Binding the N-terminal domain of a phage tail fibre protein

An arginine sits in a loop of the target, with a phenylalanine, a leucine and several glutamates nearby. The target is a protein from Gammaproteobacteria that contains a phage tail fibre N-terminal domain, and the binder is an 89-residue minibinder. Every structure and binding outcome here is computed, not measured.

Target sequence: MSDVIPANKQFRAKVAAAVAAGTAPPSITHAAWGTNGDPASDDDQALGEEVHRQPVDSATAQDTLLTVLATLQGADVVGYAVREIAIIDSDGDLAGRRAFRPLELEPGTEIETTLTLQF

Starting binder: VFRVIAERSGDVARVRFTNEDDTAFVFPPPGWLMVIDADGDVTPADASEAGELTVAPRSTRLLVFRIEDDITPIRLRDAEGVIMRVRIQ

This is the structural model for those sequences.
Amino acid sequence: MSDVIPANKQFRAKVAAAVAAGTAPPSITHAAWGTNGDPASDDDQALGEEVHRQPVDSATAQDTLLTVLATLQGADVVGYAVREIAIIDSDGDLAGRRAFRPLELEPGTEIETTLTLQF
Amino acid sequence: VFRVIAERSGDVARVRFTNEDDTAFVFPPPGWLMVIDADGDVTPADASEAGELTVAPRSTRLLVFRIEDDITPIRLRDAEGVIMRVRIQ
Repeated sequence: MSDVIPANKQFRAKVAAAVAAGTAPPSITHAAWGTNGDPASDDDQALGEEVHRQPVDSATAQDTLLTVLATLQGADVVGYAVREIAIIDSDGDLAGRRAFRPLELEPGTEIETTLTLQF
Repeated sequence: VFRVIAERSGDVARVRFTNEDDTAFVFPPPGWLMVIDADGDVTPADASEAGELTVAPRSTRLLVFRIEDDITPIRLRDAEGVIMRVRIQ
């Protein structure tokens, strides 16, 4: 439950617009990690300081929840204290953001994070 | 900042947790500490902790346990659900 957050306002607005227009909403494409430890808000528009971005491992819908899995390699963030992950849509916009305790990763270490967005 | 370093000496793993924050870092049961062998099989580590590890604020903890020769990384899961796969050096 601690990793269940609402989809951001801007992403929900895109979904509503797509429904009204009868079109497909943006897909989830990337995860991004950064160094801003401020608490997450559904008003978030971007990471505070993005240091790495890559395609998500998976995005799976079940009922009203979208669960996104992403894995960060320590080698990609050497020298940073990673404090946040964001889910990025196909327009390049933030769909959700989660802050966590700051982690400094060894190059041989990876972290796997799930974010579950509640619609 | 929280860091984890894992080192091997023979059949013994030494895992050092460093918590530089002013709040505790918690690894809660069940299954917060696992080992992964060369075939990818995940099993509980043979550790002496009573089901939970707390690294107090501004503190370092050392965990020592036996590992089989073919263990490659350990797997940690913290209270926020973040999974770390730490290479044993």

In the starting model, the binder's first strand pairs with the backbone of target Pro102 and Glu104, and its ninth strand with that of target Glu110 and Glu112. Binder loops meet the arginine, Arg101.

Q: After Phe25Arg and Val86Ile, does the binder bind more or less avidly?

A: Less avidly than the start, the prediction suggests. In the third strand, Phe25 lies against target Arg101 and Leu103, while Val86 only grazes target Thr109. The variant has no reliable placement. Repulsion between arginines is plausible, but this trial cannot separate the mutations.

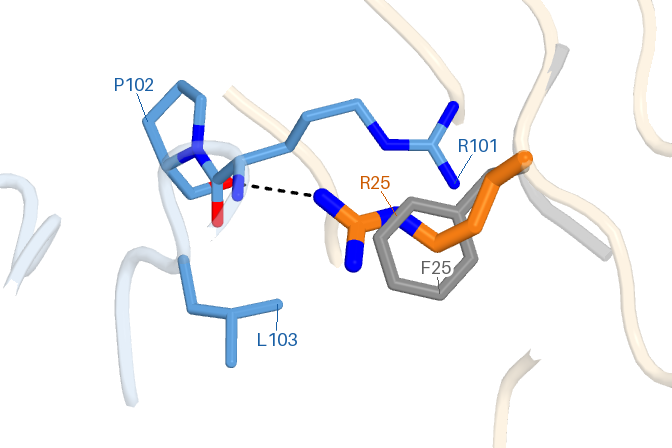
Phe25Arg, with the old side chain gray, the new one orange, and target Arg101, Pro102 and Leu103 blue. In every panel, a dashed line is a polar contact in that particular model; only those that persist from model to model count as bonds in the text.

Q: Could Ile83Arg with Arg85Gln give a tighter hold?

A: No, a far looser hold is predicted. Both positions pair with the target's strand, where Ile83 rests on Glu112 and Arg85 forms salt bridges to Glu110 and Glu112. No dependable pose emerges, so an arginine at 83 apparently cannot compensate for what is removed.

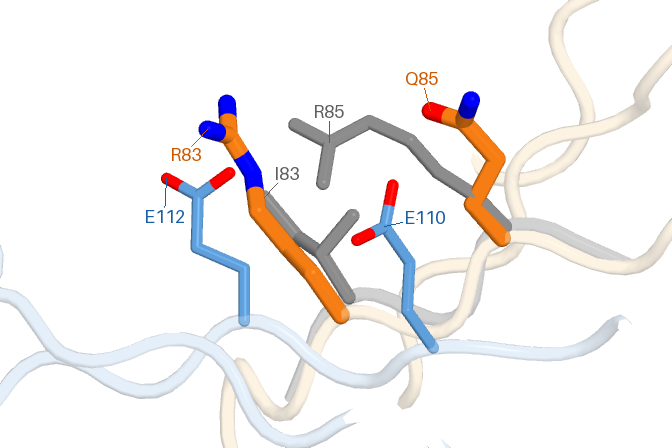
Ile83Arg and Arg85Gln, overlaid on the earlier pose beside target Glu110 and Glu112.

Q: Should the Ile83Met and Arg85Trp variant bind worse than the best design so far?

A: Yes, it is expected to bind worse, and its placement is uncertain. Methionine stays hydrophobic, but tryptophan offers the target's glutamates no positive charge. Either mutation may contribute.

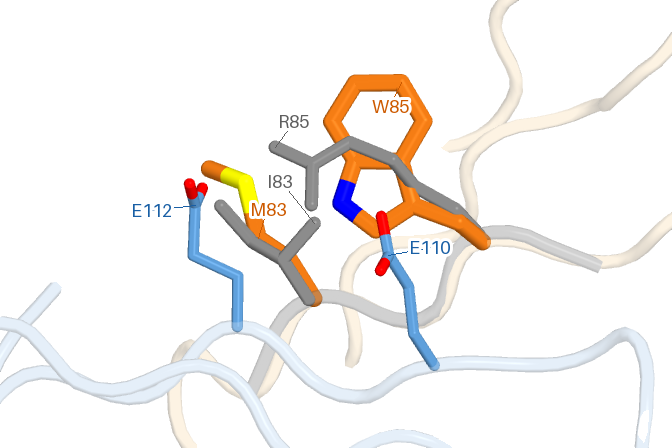
Ile83Met and Arg85Trp beside target Glu110 and Glu112.

Q: Does Asp21Ser make binding more or less avid?

A: Far less avid, by prediction. The binder's loop aspartate forms a salt bridge with target Arg101. Neutral serine cannot, which probably explains why the complex is no longer well defined.

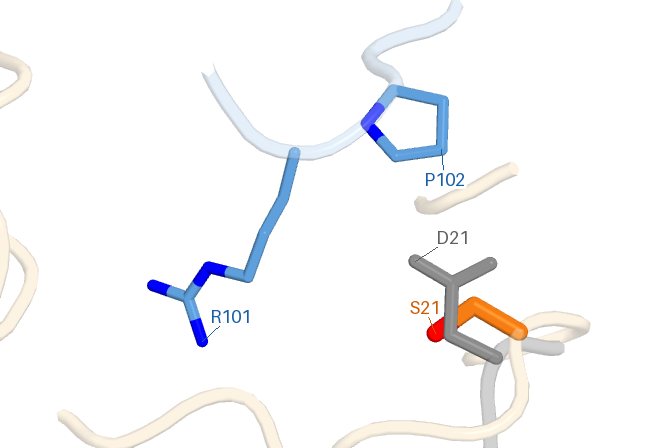
Asp21Ser near target Arg101 and Pro102.

Q: Could Thr23Glu tighten the hold?

A: Yes, the modelled hold is tighter, and the mutation is carried forward. This loop position keeps its backbone hydrogen bond to target Arg101, while threonine's other hydrogen bond gives way to a salt bridge. Another acid seems to suit the positively charged arginine.

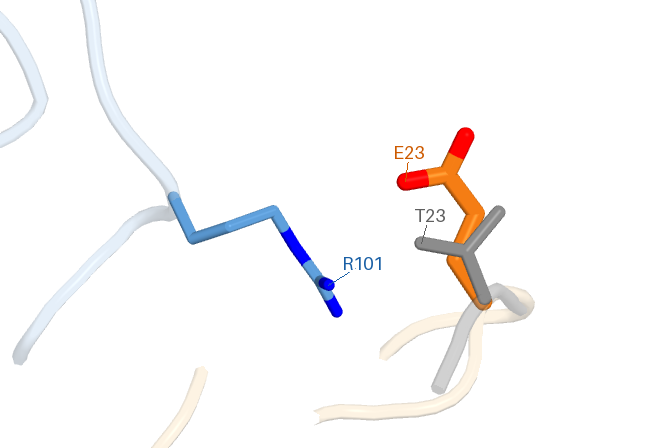
Thr23Glu beside target Arg101.

Q: Should we expect Arg3Ala to bind worse than this new best design?

A: Yes, far worse in the prediction, with no settled pose. In the first strand, Arg3 lies along target Glu104 and pairs with its charge. Alanine presumably lacks both the reach and the charge needed.

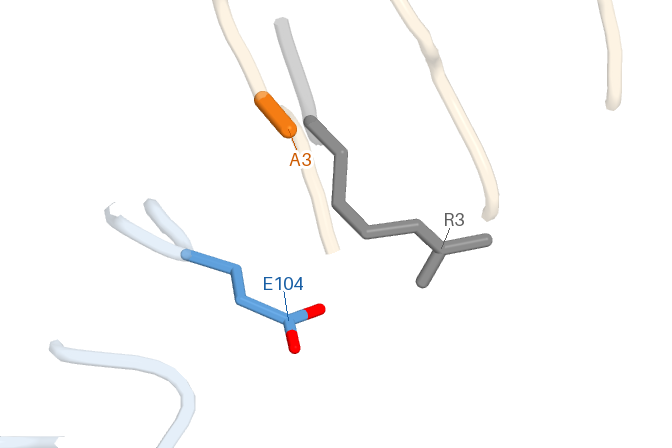
Arg3Ala beside target Glu104.

Q: With Phe2Tyr and Phe25Glu, is binding more or less avid?

A: Much less avid, as computed, and the binder cannot be placed reliably. Both phenylalanines touch target Leu103, and Phe2's backbone pairs with target Pro102 and Glu104. Polar groups may suit that leucine poorly, though neither mutation is tested alone.

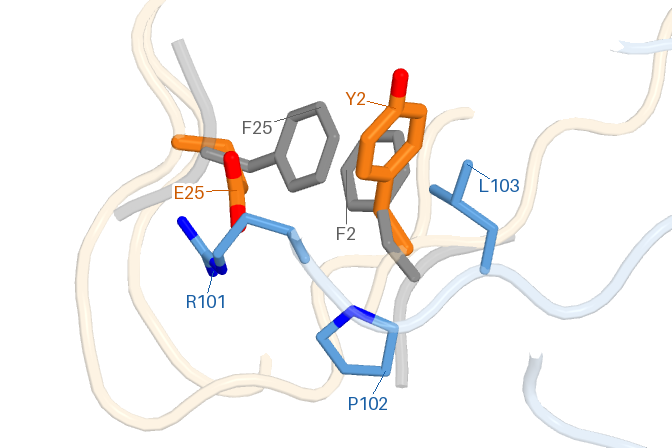
Phe2Tyr and Phe25Glu, overlaid on the earlier pose near target Arg101, Pro102 and Leu103.

Q: Might Phe25Asp with Arg87Asn give a firmer grip?

A: No, the predicted grip is far weaker and the pose unresolved. Aspartate removes the ring that meets target Arg101 and Leu103, and asparagine shortens the ninth-strand residue resting on target Gly108. Lost packing at either place could matter.

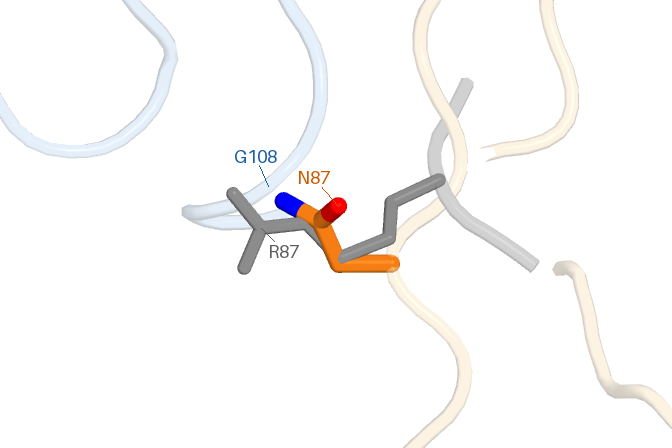
Arg87Asn, overlaid on the earlier pose beside target Gly108.

Q: Would Val86Phe bind worse than the best design so far?

A: Yes, predicted binding is far worse, with no trustworthy pose. Valine's faint contact with target Thr109 hardly explains this. A bulky ring might disturb the ninth strand.

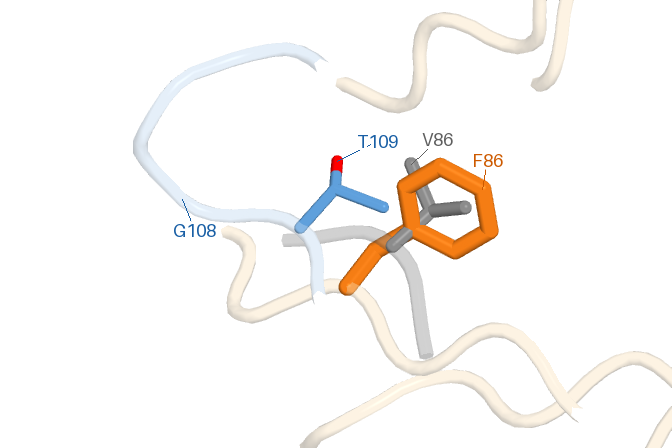
Val86Phe near target Gly108 and Thr109.

Q: After Asp21Gln, does the binder bind more or less avidly?

A: Far less avidly in the model, which finds no clear arrangement. Glutamine, like serine, can form hydrogen bonds but no salt bridge to target Arg101. Together, the two trials suggest that the charge matters.

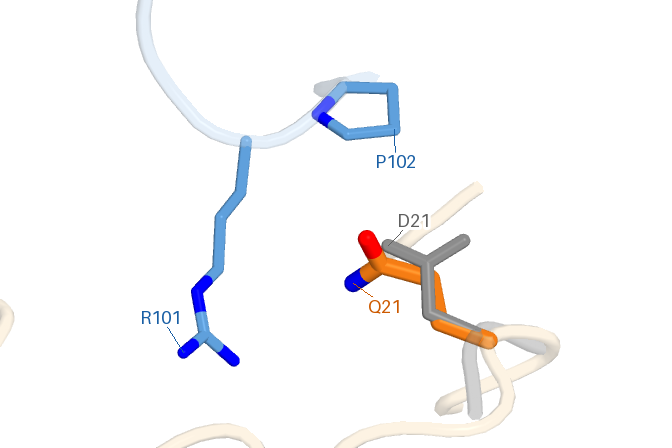
Asp21Gln near target Arg101 and Pro102.

Q: Could Glu80Lys with Ile83Val strengthen the hold?

A: No, the computed hold is much looser and the placement doubtful. The binder's loop residue Glu80 lies against target Phe100 and hydrogen bonds with Arg98 and the backbone of Arg101. Lysine may be repelled by those arginines, while valine offers target Glu112 less surface. Their shares are unknown.

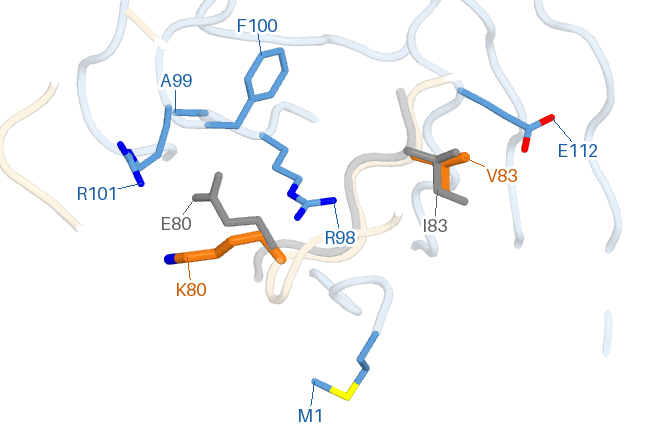
Glu80Lys and Ile83Val with target residues including Arg98, Phe100, Arg101 and Glu112.

Q: Should Ala38Asp with Arg87Glu bind worse than the best design so far?

A: Yes, it is predicted to bind far worse. Loop position 38 has no lasting target contact before or after. Glu87 still touches target Gly108 and even gains a backbone hydrogen bond to it, so the contacts do not explain the loss. Added negative charge may be unwelcome at this glutamate-rich site.

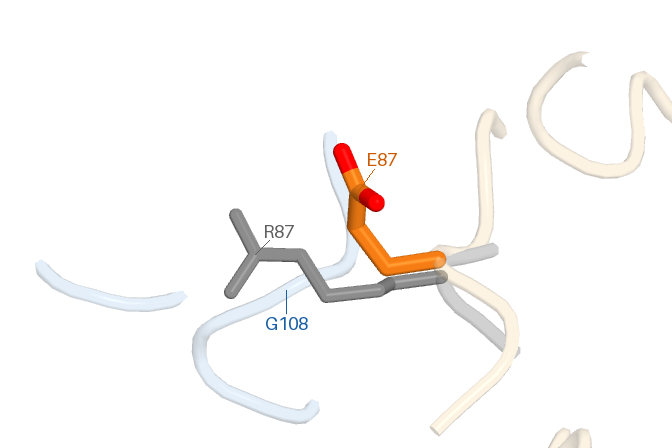
Arg87Glu beside target Gly108.

Q: Is binding more or less avid after Ile74Val?

A: Far less avid, the prediction says, and the pose becomes uncertain. Ile74, in the eighth strand, makes no consistent target contact, so the interface offers no explanation. Perhaps it supports the binder's own fold.

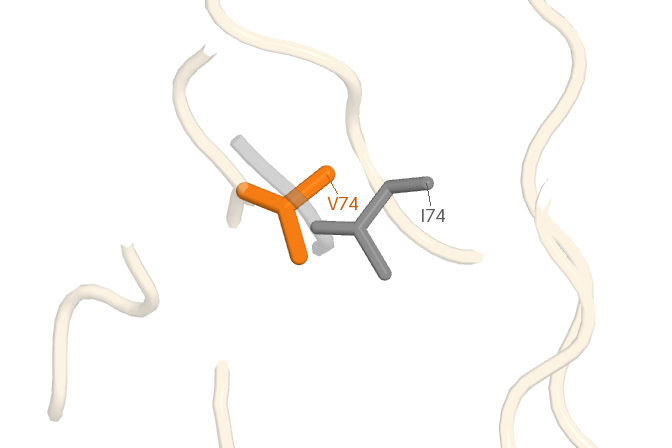
Ile74Val, with no target residue near enough to draw.

Q: Could Ala24Pro with Val82Ile give a tighter hold?

A: Yes, a tighter hold is predicted, and both mutations stay. Pro24 keeps the backbone hydrogen bond to target Arg101 and may stiffen its loop. In the ninth strand, the larger Ile82 retains contact with target Phe100 and Ile111 and also reaches Thr113, although binder Met84 loses touch with target Leu103. Neither mutation can be credited alone.

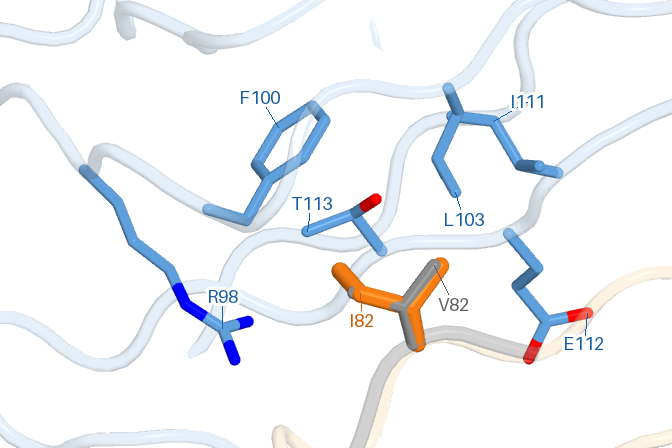
Val82Ile among target residues including Phe100, Ile111 and Thr113.

Q: Should Phe25Gln bind worse than this updated design?

A: Yes, far worse by prediction, without a reliable pose. This trial isolates position 25. Every polar replacement has accompanied a loss, suggesting that target Arg101 and Leu103 favor a broad nonpolar face.

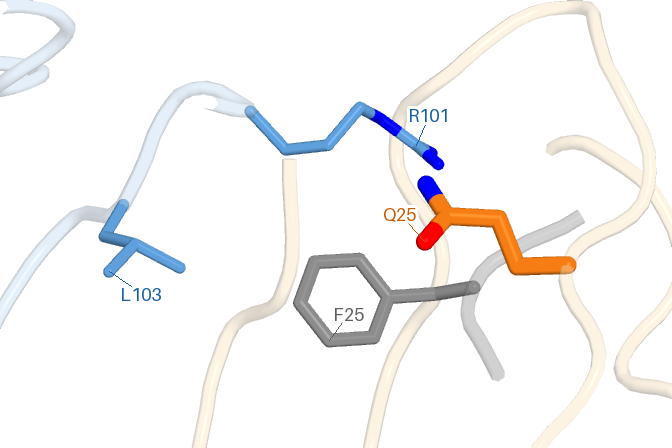
Phe25Gln, overlaid on the earlier pose beside target Arg101 and Leu103.

Q: After Ile82Ser, is binding more or less avid?

A: Less avid, it seems from the model. Serine still touches target Ile111 and hydrogen bonds to Thr113, but leaves Phe100. Binder Glu80 also loses its contacts with target Arg98, Phe100 and Arg101. The hydrogen bond apparently cannot replace hydrophobic bulk.

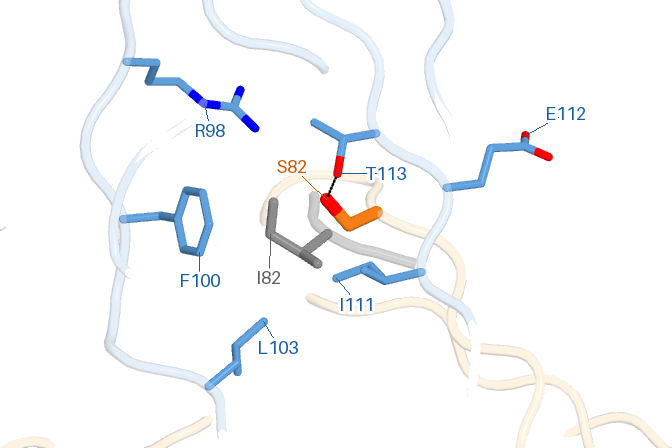
Ile82Ser among target residues including Phe100, Ile111 and Thr113.

Q: Could Pro73Arg tighten the hold?

A: Yes, the predicted hold is tighter, and the mutation is kept. In the eighth strand, proline has no persistent target contact, and arginine only brushes target Glu110. So light a touch explains little, though charge attraction or a more regular strand may help.

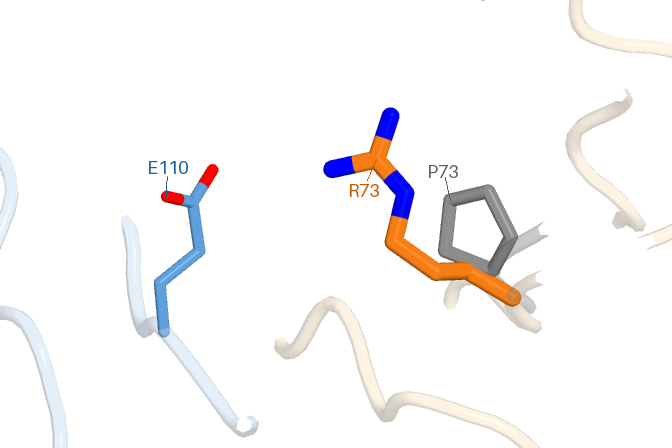
Pro73Arg near target Glu110.

The best design overall carries Thr23Glu, Ala24Pro, Pro73Arg and Val82Ile, and is predicted to bind far better than the start. Its interface is modelled with confidence, though the Glu23 salt bridge and Ile82's contact with target Thr113 no longer appear.

Final binder: VFRVIAERSGDVARVRFTNEDDEPFVFPPPGWLMVIDADGDVTPADASEAGELTVAPRSTRLLVFRIEDDITRIRLRDAEGIIMRVRIQ

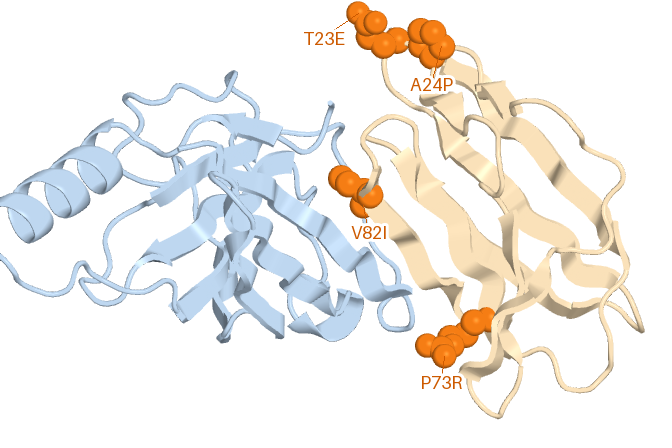
The final complex, with the target pale blue, the binder pale orange and the mutated side chains as orange spheres.

For this target, the predictions favor backbone pairing through the binder's first and ninth strands, supported by matching charges. That means acids at binder positions 21 and 23 near target Arg101, and arginine at 3 for target Glu104. Arginine is also favored over proline at 73. Paired mutations suggest, less directly, keeping binder Glu80 by the target's arginines and Arg85 by its Glu110 and Glu112.

They also favor phenylalanine at binder position 25, against target Arg101 and Leu103, and a hydrophobic side chain at 82, against target Phe100 and Ile111. They argue against polar residues at those two positions, neutral ones at 3 or 21, a bulky ring at 86, and trimming Ile74, even though it lies outside the interface.